# Nanobody mutations against a rhodanese domain

The target was a rhodanese domain-containing protein from *Pedobacter antarcticus*.

Target sequence: MDAPEISPADFLLIKDNPSYLVIDVREPGEMPEAKGFPFVKIPLSELQRSIPFLLQNQVILFCHAGVRSLIAAEILKEAYPNKSFFSLKGGILRLPSL

Starting nanobody, numbered sequentially: QVQLQESGGGLVQPGGSLRLSCAASGSTLTRVNPGWYRQAPGKQREPVAISFFNGRIWYAEPVKGRFTISRDNAQNKVYLQMNSLKPEDTAVYYCWLFDVRGFDESWGQGTQVTVSS

Backbone model:
């Protein structure tokens, strides 16, 4: 199933587009630091406990290697079936240094 | 606390099939995300298939159409049916389980799959 992933190349094209919300679902203190684009930090542990209010209809989630963000996308899709959720394929590890 | 034990690995010829099984103890599979990872010699461990808590399934691109993950929540087992096996599928396969509620990640010991003529 190809949804719900976005490639690193496609992510870099839209990372600054305000129509997209980017969420870092990693836990506090994880490396490498995310830099070079707007994002909100909502750890996966908190996301499962309490579904955030979301204004944007298109949301990109990322984690270290791209597995936790797939889980996060499924959680949010269950809560917001009319929104689009994409996991960054391969996580922050596949992004160039920004 | 959670323990995972894989079985079903072995030596198989190209084009053959194997069925991996993973027995879980110390947790139920309801509302958790079991899956399979693999690690080929000299490579990083990579995810192969994930059975999400909501019933949705994810497969890595190289295995789509050839591998099928399934689960039996009543018996606390996760399976990986591997068909049309290729030499590049040779790896140690690890059962994996992620429980978001406790933020718990668990790994099995691994089972060797070797695809060779």
């Amino acid at each position: 199933m190809d949804a719900p992933e976005i490639s690193p190349a496609d992510f870099l094209l839209i990372k600054d587009n305000p129509s997209y919300l980017v969420i870092d679902v990693r836990e506090p203190g994880e490396m490498p630091e995310a830099k070079g684009f707007p994002f909100v930090k909502i750890p996966l542990s908190e996301l499962q406990r309490s579904i955030p209010f979301l204004l944007q209809n298109q949301v990109i989630l990322f984690c270290h290697a791209g597995v936790r963000s797939l889980i996060a996308a499924e959680i949010l899709k269950e809560a917001y079936p009319n929104k689009s959720f994409f996991s960054l394929k391969g996580g922050i590890l596949r992004l160039p240094s920004l | 606390q959670v323990q995972l034990q894989e079985s079903g690995g072995g030596l198989v010829q190209p084009g053959g099939s194997l069925r991996l099984s993973c027995a879980a103890s110390g947790s139920t599979l309801t509302r958790v995300n079991p899956g399979w990872y693999r690690q080929a010699p000299g490579k990083q461990r990579e995810p192969v298939a994930i059975s999400f808590f909501n019933g949705r399934i994810w497969y890595a691109e190289p295995v789509k159409g050839r591998f099928t993950i399934s689960r039996d929540n009543a018996q606390n087992k996760v399976y990986l049916q591997m068909n049309s096996l290729k030499p590049e599928d040779t790896a140690v396969y690890y059962c994996w389980l992620f429980d978001v509620r406790g933020f718990d990640e668990s790994w099995g010991q691994g089972t060797q799959v070797t695809v060779s003529s």

All structures and binding effects described here were predicted by computation, not measured.

## 1. Phe52Tyr + Val100Ile

Predicted affinity fell with Phe52Tyr + Val100Ile. In the starting reference, Phe52 in CDR2 lay against target Leu70, Ile71 and Glu74, while Val100 in CDR3 met target Leu44 and Gln48. The added hydroxyl or methyl may have crowded these sites, but the mutant could not be placed reliably.

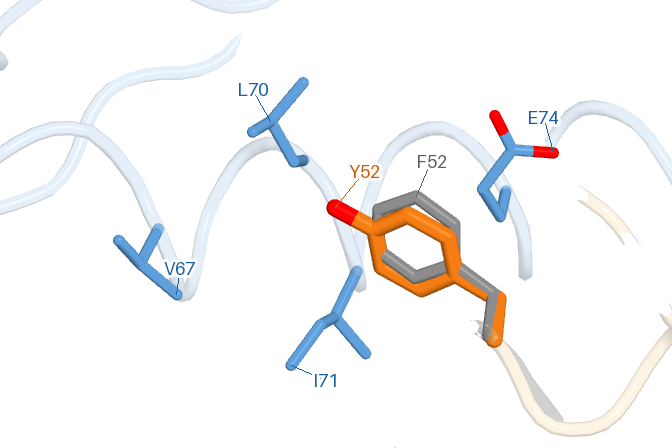
Phe52Tyr overlaid on the reference pose near target Leu70, Ile71 and Glu74, with the old side chain gray, the new orange and target residues blue. Dashes in these pictures mark polar contacts in a single prediction; only those that persist from model to model count as bonds in the text.

## 2. Arg31Gln + Asn33Ile

The CDR1 pair Arg31Gln + Asn33Ile was computed to be unfavorable. Arg31 had formed a salt bridge with target Glu78, and Asn33 had touched target Ile71. Neutral glutamine cannot keep that charge pairing, a plausible cost, although the new contacts were uncertain.

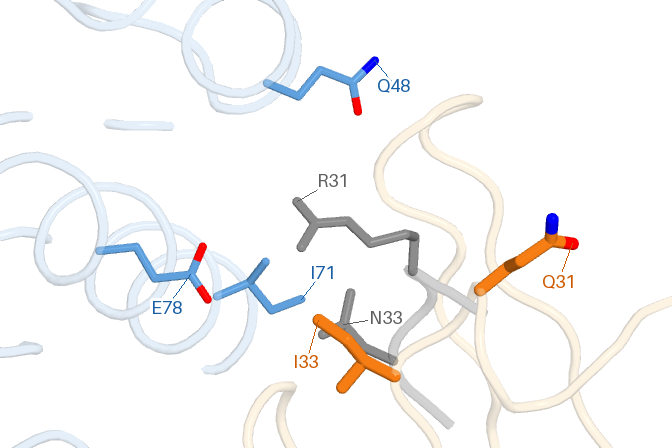
Arg31Gln and Asn33Ile with target Gln48, Ile71 and Glu78.

## 3. Phe52His + Phe98Tyr

Phe52His + Phe98Tyr gave a predicted loss. Both phenylalanines had rested on target Ile71, with Phe98 in CDR3 also reaching target Leu44. More polar rings may have suited this hydrophobic patch poorly, though no dependable binding geometry emerged.

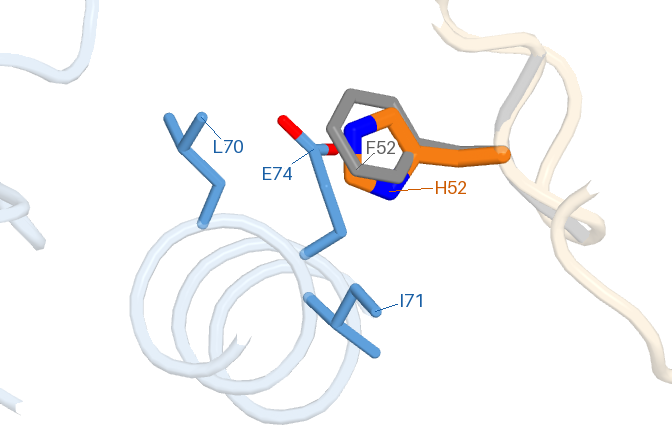
Phe52His overlaid on the reference pose near target Leu70, Ile71 and Glu74.

## 4. Arg56Lys

Arg56Lys was predicted to diminish binding. Arg56 in CDR2 had leaned on target Glu74 and formed a salt bridge with it. Lysine's contacts were unresolved, but positive charge alone apparently could not replace arginine's broad, flat guanidinium group.

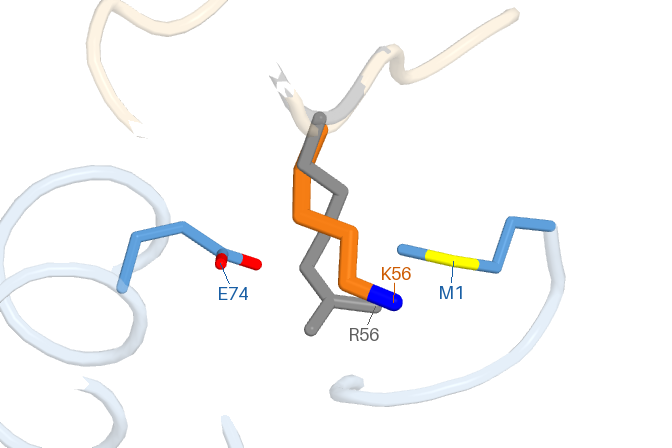
Arg56Lys overlaid on the reference pose near target Met1 and Glu74.

## 5. Phe52His

On its own, Phe52His was predicted to be harmful. The mutant's placement was uncertain, but a polar imidazole was probably a poorer partner than phenylalanine for target Leu70 and Ile71.

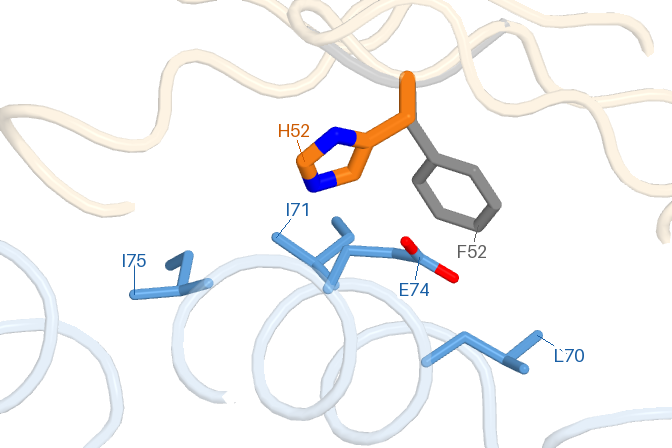
Phe52His overlaid on the reference pose near target Leu70, Ile71, Glu74 and Ile75.

## 6. Arg101Asn

Arg101Asn in CDR3 lowered predicted affinity. Arg101 had only grazed target Gln48, and the mutant had no reliable pose, so the contacts did not explain the result.

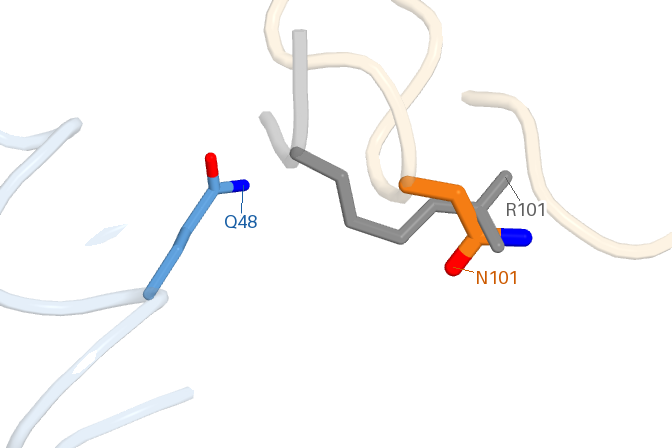
Arg101Asn with target Gln48.

## 7. Asn33Thr + Arg56Ser

A predicted loss followed Asn33Thr + Arg56Ser. Threonine put a branched side chain where Asn33 had met target Ile71, and short, neutral serine could not reproduce the salt bridge to target Glu74. Either might have mattered, and the new interface was unresolved.

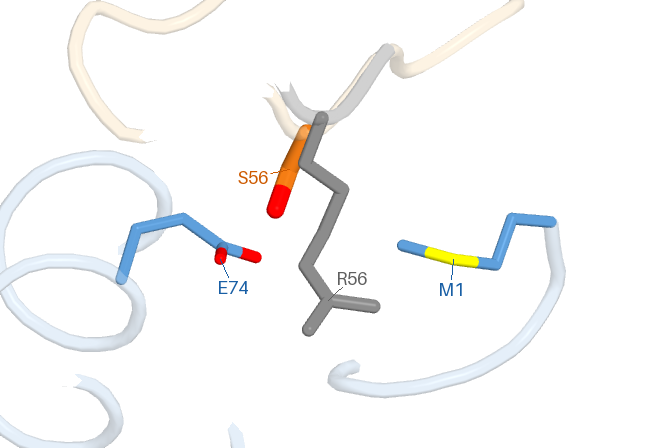
Arg56Ser overlaid on the reference pose near target Met1 and Glu74.

## 8. Phe52Leu

Phe52Leu was computed to be unfavorable. Leucine kept the hydrophobic character but removed the ring that had covered target Leu70, Ile71 and Glu74. It may have filled the site less well in this background, though the complex could not be modelled with confidence.

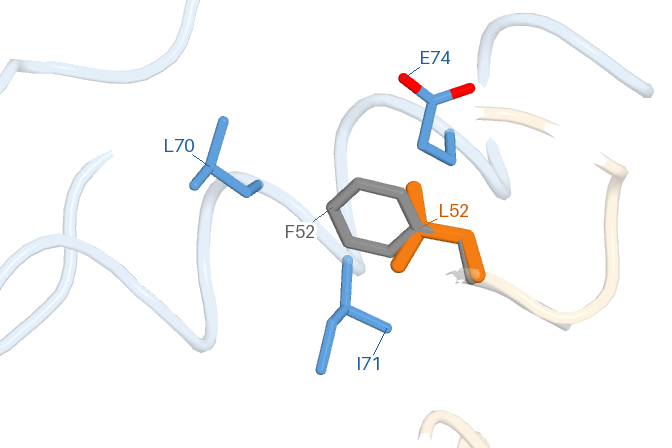
Phe52Leu overlaid on the reference pose near target Leu70, Ile71 and Glu74.

## 9. Phe52Trp + Asn54Lys

Phe52Trp + Asn54Lys was predicted to diminish binding. Both original CDR2 residues had touched target Glu74, with Asn54 donating a hydrogen bond. No trustworthy pose emerged, but the larger replacements may have been hard to fit despite lysine's complementary charge.

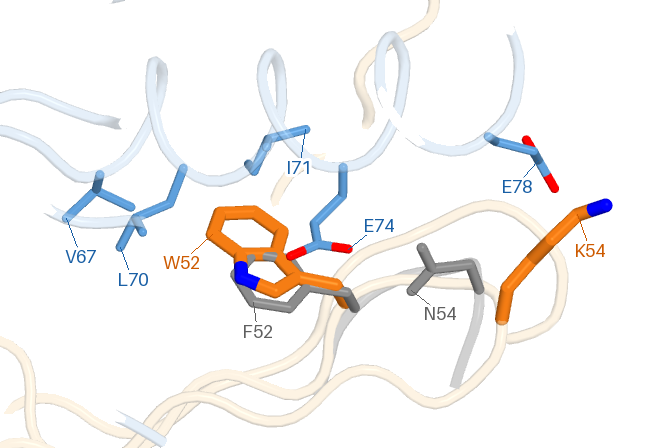
Phe52Trp and Asn54Lys overlaid on the reference pose near target Leu70, Ile71, Glu74 and Glu78.

## 10. Ile57Leu

Predicted affinity rose with Ile57Leu, and this mutant became the reference. Ile57 in CDR2 had merely brushed target Met1, whereas Leu57 formed a backbone-to-backbone hydrogen bond with target Ala3. Moving the side-chain branch away from the backbone may have let the main chain settle alongside the target's N-terminal segment.

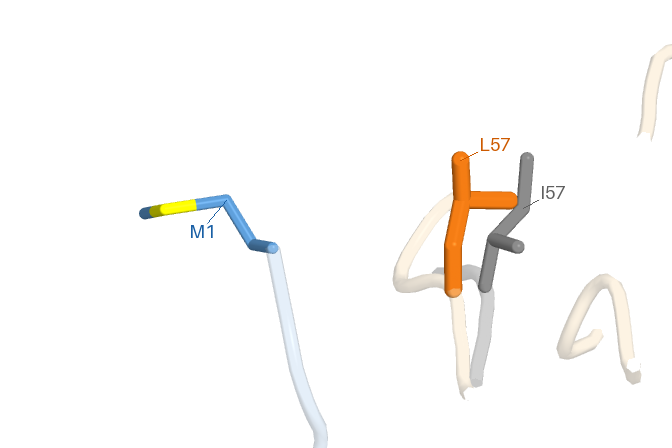
Ile57Leu with target Met1.

## 11. Phe98Tyr + Val100Leu

The CDR3 pair Phe98Tyr + Val100Leu was predicted to be harmful. Tyr98 kept the contacts with target Leu44 and Ile71 and added Arg68. Leu100 stayed against target Gln48 and gained a backbone hydrogen bond to it, but lost valine's contact with target Ile75.

Elsewhere, binder Trp58 gained packing against target Glu5, while binder Arg31 lost its salt bridge to target Glu78 and binder Phe103 left target Leu44. These losses may have outweighed the additions.

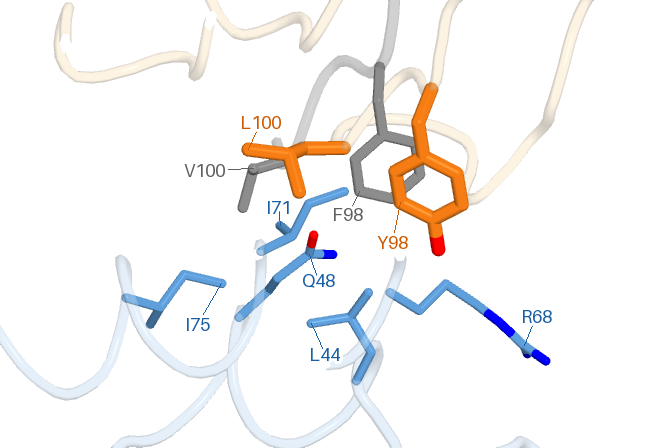
Phe98Tyr and Val100Leu with target Leu44, Gln48, Arg68, Ile71 and Ile75.

## 12. Phe52Leu + Asn54Thr

Phe52Leu + Asn54Thr produced a large predicted gain, and both mutations joined Ile57Leu in the reference. Leu52 retained contact with target Leu70 and Glu74 but gave up Ile71. Thr54, like asparagine, lay against target Glu74 and hydrogen-bonded to it, and binder Val100 picked up target Leu44.

These modest shifts did not explain the size of the gain. Since Phe52Leu had been unfavorable in the starting design, leucine's value probably depended on Thr54, Leu57 or both.

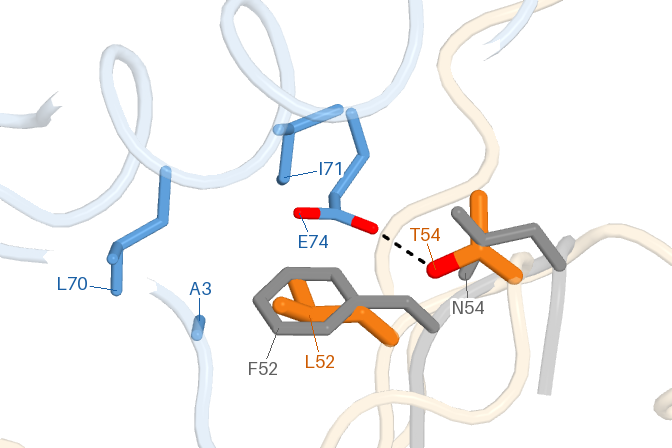
Phe52Leu and Asn54Thr with target Ala3, Leu70, Ile71 and Glu74.

## 13. Leu52Pro + Arg56Asn

Predicted affinity fell sharply with Leu52Pro + Arg56Asn. Leu52 had contacted target Leu70 and Glu74, while Arg56 had touched target Ala3 and paired with Glu74. Proline may have distorted CDR2, and asparagine lacked arginine's reach and charge, but the mutant's arrangement remained uncertain.

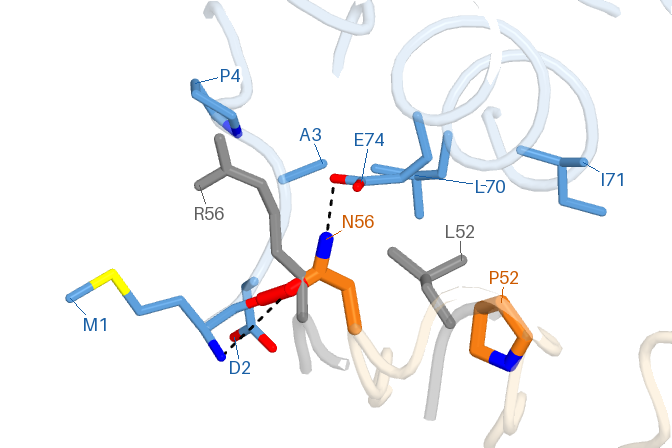
Leu52Pro and Arg56Asn with target Ala3, Leu70, Ile71 and Glu74.

## 14. Trp58Phe

Trp58Phe was computed to be strongly unfavorable. Trp58 in CDR2 had rested against target Glu5 and Leu70 and hydrogen-bonded to Glu5. Phenylalanine's smaller ring and lack of an indole NH were plausible causes, though its contacts could not be established.

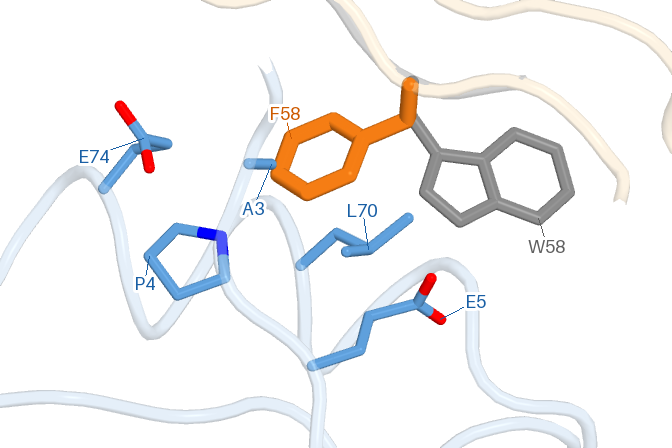
Trp58Phe overlaid on the reference pose near target Glu5 and Leu70.

## 15. Pro34Met + Arg56Trp

Pro34Met + Arg56Trp was predicted to boost binding, and both mutations entered the reference. Arg56 had contacted target Ala3 and Glu74. Trp56 gave up the salt bridge but spread across target Met1, Ala3, Pro4, Ala73, Glu74 and Lys77, spanning the N-terminal segment and a helix. Broad, flat coverage may therefore have mattered more than charge.

Neither proline nor methionine at CDR1 position 34 touched the target consistently, but an indirect contribution could not be excluded. Binder Asn33 and the Phe53 backbone gained hydrogen bonds to target Glu74, while those residues lost contact with target Ile71 and Ile75, respectively. Binder Trp96 shifted from target Val67 to Ile71.

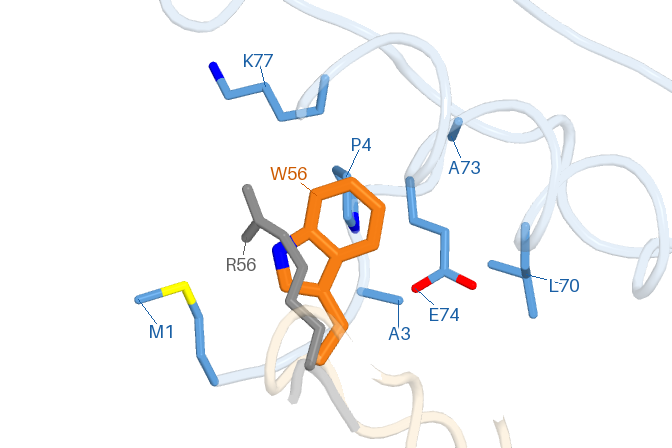
Arg56Trp with target Met1, Ala3, Pro4, Ala73, Glu74 and Lys77.

## 16. Asn33Lys + Thr54Trp

Asn33Lys + Thr54Trp brought a large predicted loss. Both original residues had hydrogen-bonded to target Glu74. A long lysine and a bulky indole may have disrupted this compact polar site, although the mutant could not be positioned with confidence.

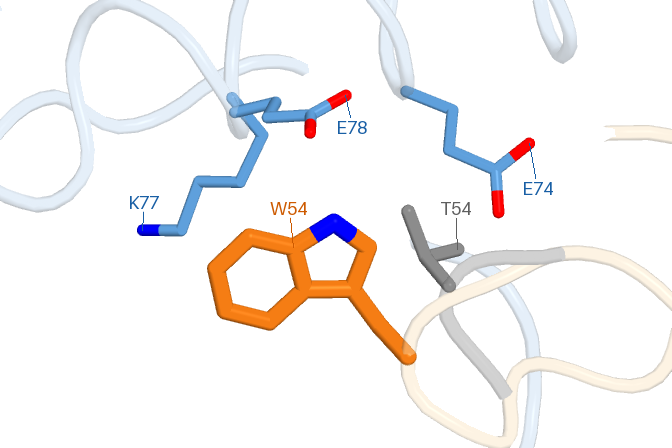
Thr54Trp with target Glu74, Lys77 and Glu78.

## 17. Leu52Val

Leu52Val was predicted to be very harmful. Valine is shorter and branches closer to the backbone, so it may have failed to reach target Leu70 and Glu74 as leucine had. No reliable geometry was available to confirm this.

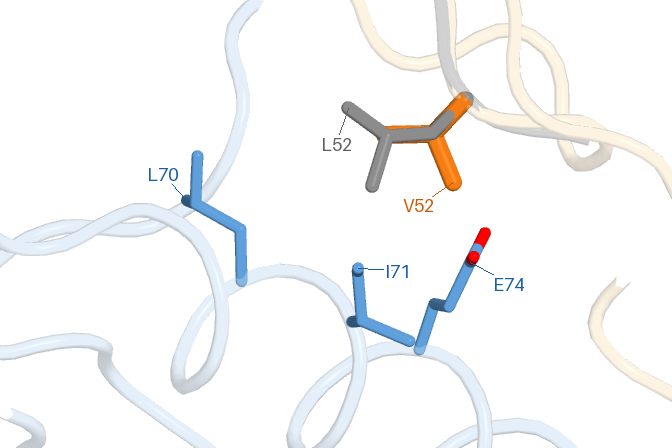
Leu52Val overlaid on the reference pose near target Leu70, Ile71 and Glu74.

## Final design

Mutant 15 was the best overall, carrying Pro34Met + Phe52Leu + Asn54Thr + Arg56Trp + Ile57Leu. Its interface was modelled with confidence, and its predicted gain over the start was large.

Final sequence: QVQLQESGGGLVQPGGSLRLSCAASGSTLTRVNMGWYRQAPGKQREPVAISLFTGWLWYAEPVKGRFTISRDNAQNKVYLQMNSLKPEDTAVYYCWLFDVRGFDESWGQGTQVTVSS

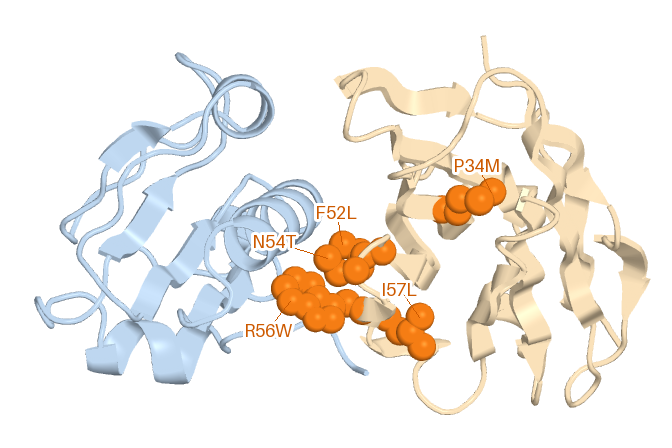
The final complex, with the target pale blue, the binder pale orange and side chains that differ from the start as orange spheres.

## What the target wanted from a binder

The predictions favored an interface centered on CDR2, with compact hydrogen-bond donors around target Glu74: binder Asn33, Thr54 and the Phe53 backbone. Leucine at 52 suited target Leu70, but was favored only alongside Thr54 and Leu57. Along the target's N-terminal segment, the preferred binder residues were a broad Trp56 (introduced with Met34), Leu57 for backbone pairing, and Trp58 to hydrogen-bond with target Glu5.

Around this core, hydrophobic binder residues Pro47, Ile50, Trp96, Phe98, Val100 and Phe103 covered target Leu44, Val67, Ile71 and Ile75. Binder Arg31 and Glu61 formed salt bridges with target Glu78 and Lys89, respectively.

In the backgrounds tried, the predictions argued against histidine or valine at binder position 52, lysine at 56, phenylalanine at 58 and asparagine at 101. Paired mutations gave less direct warnings against bulky residues at 54, tyrosine at 98, larger side chains at 100, and replacing Arg31 or Asn33.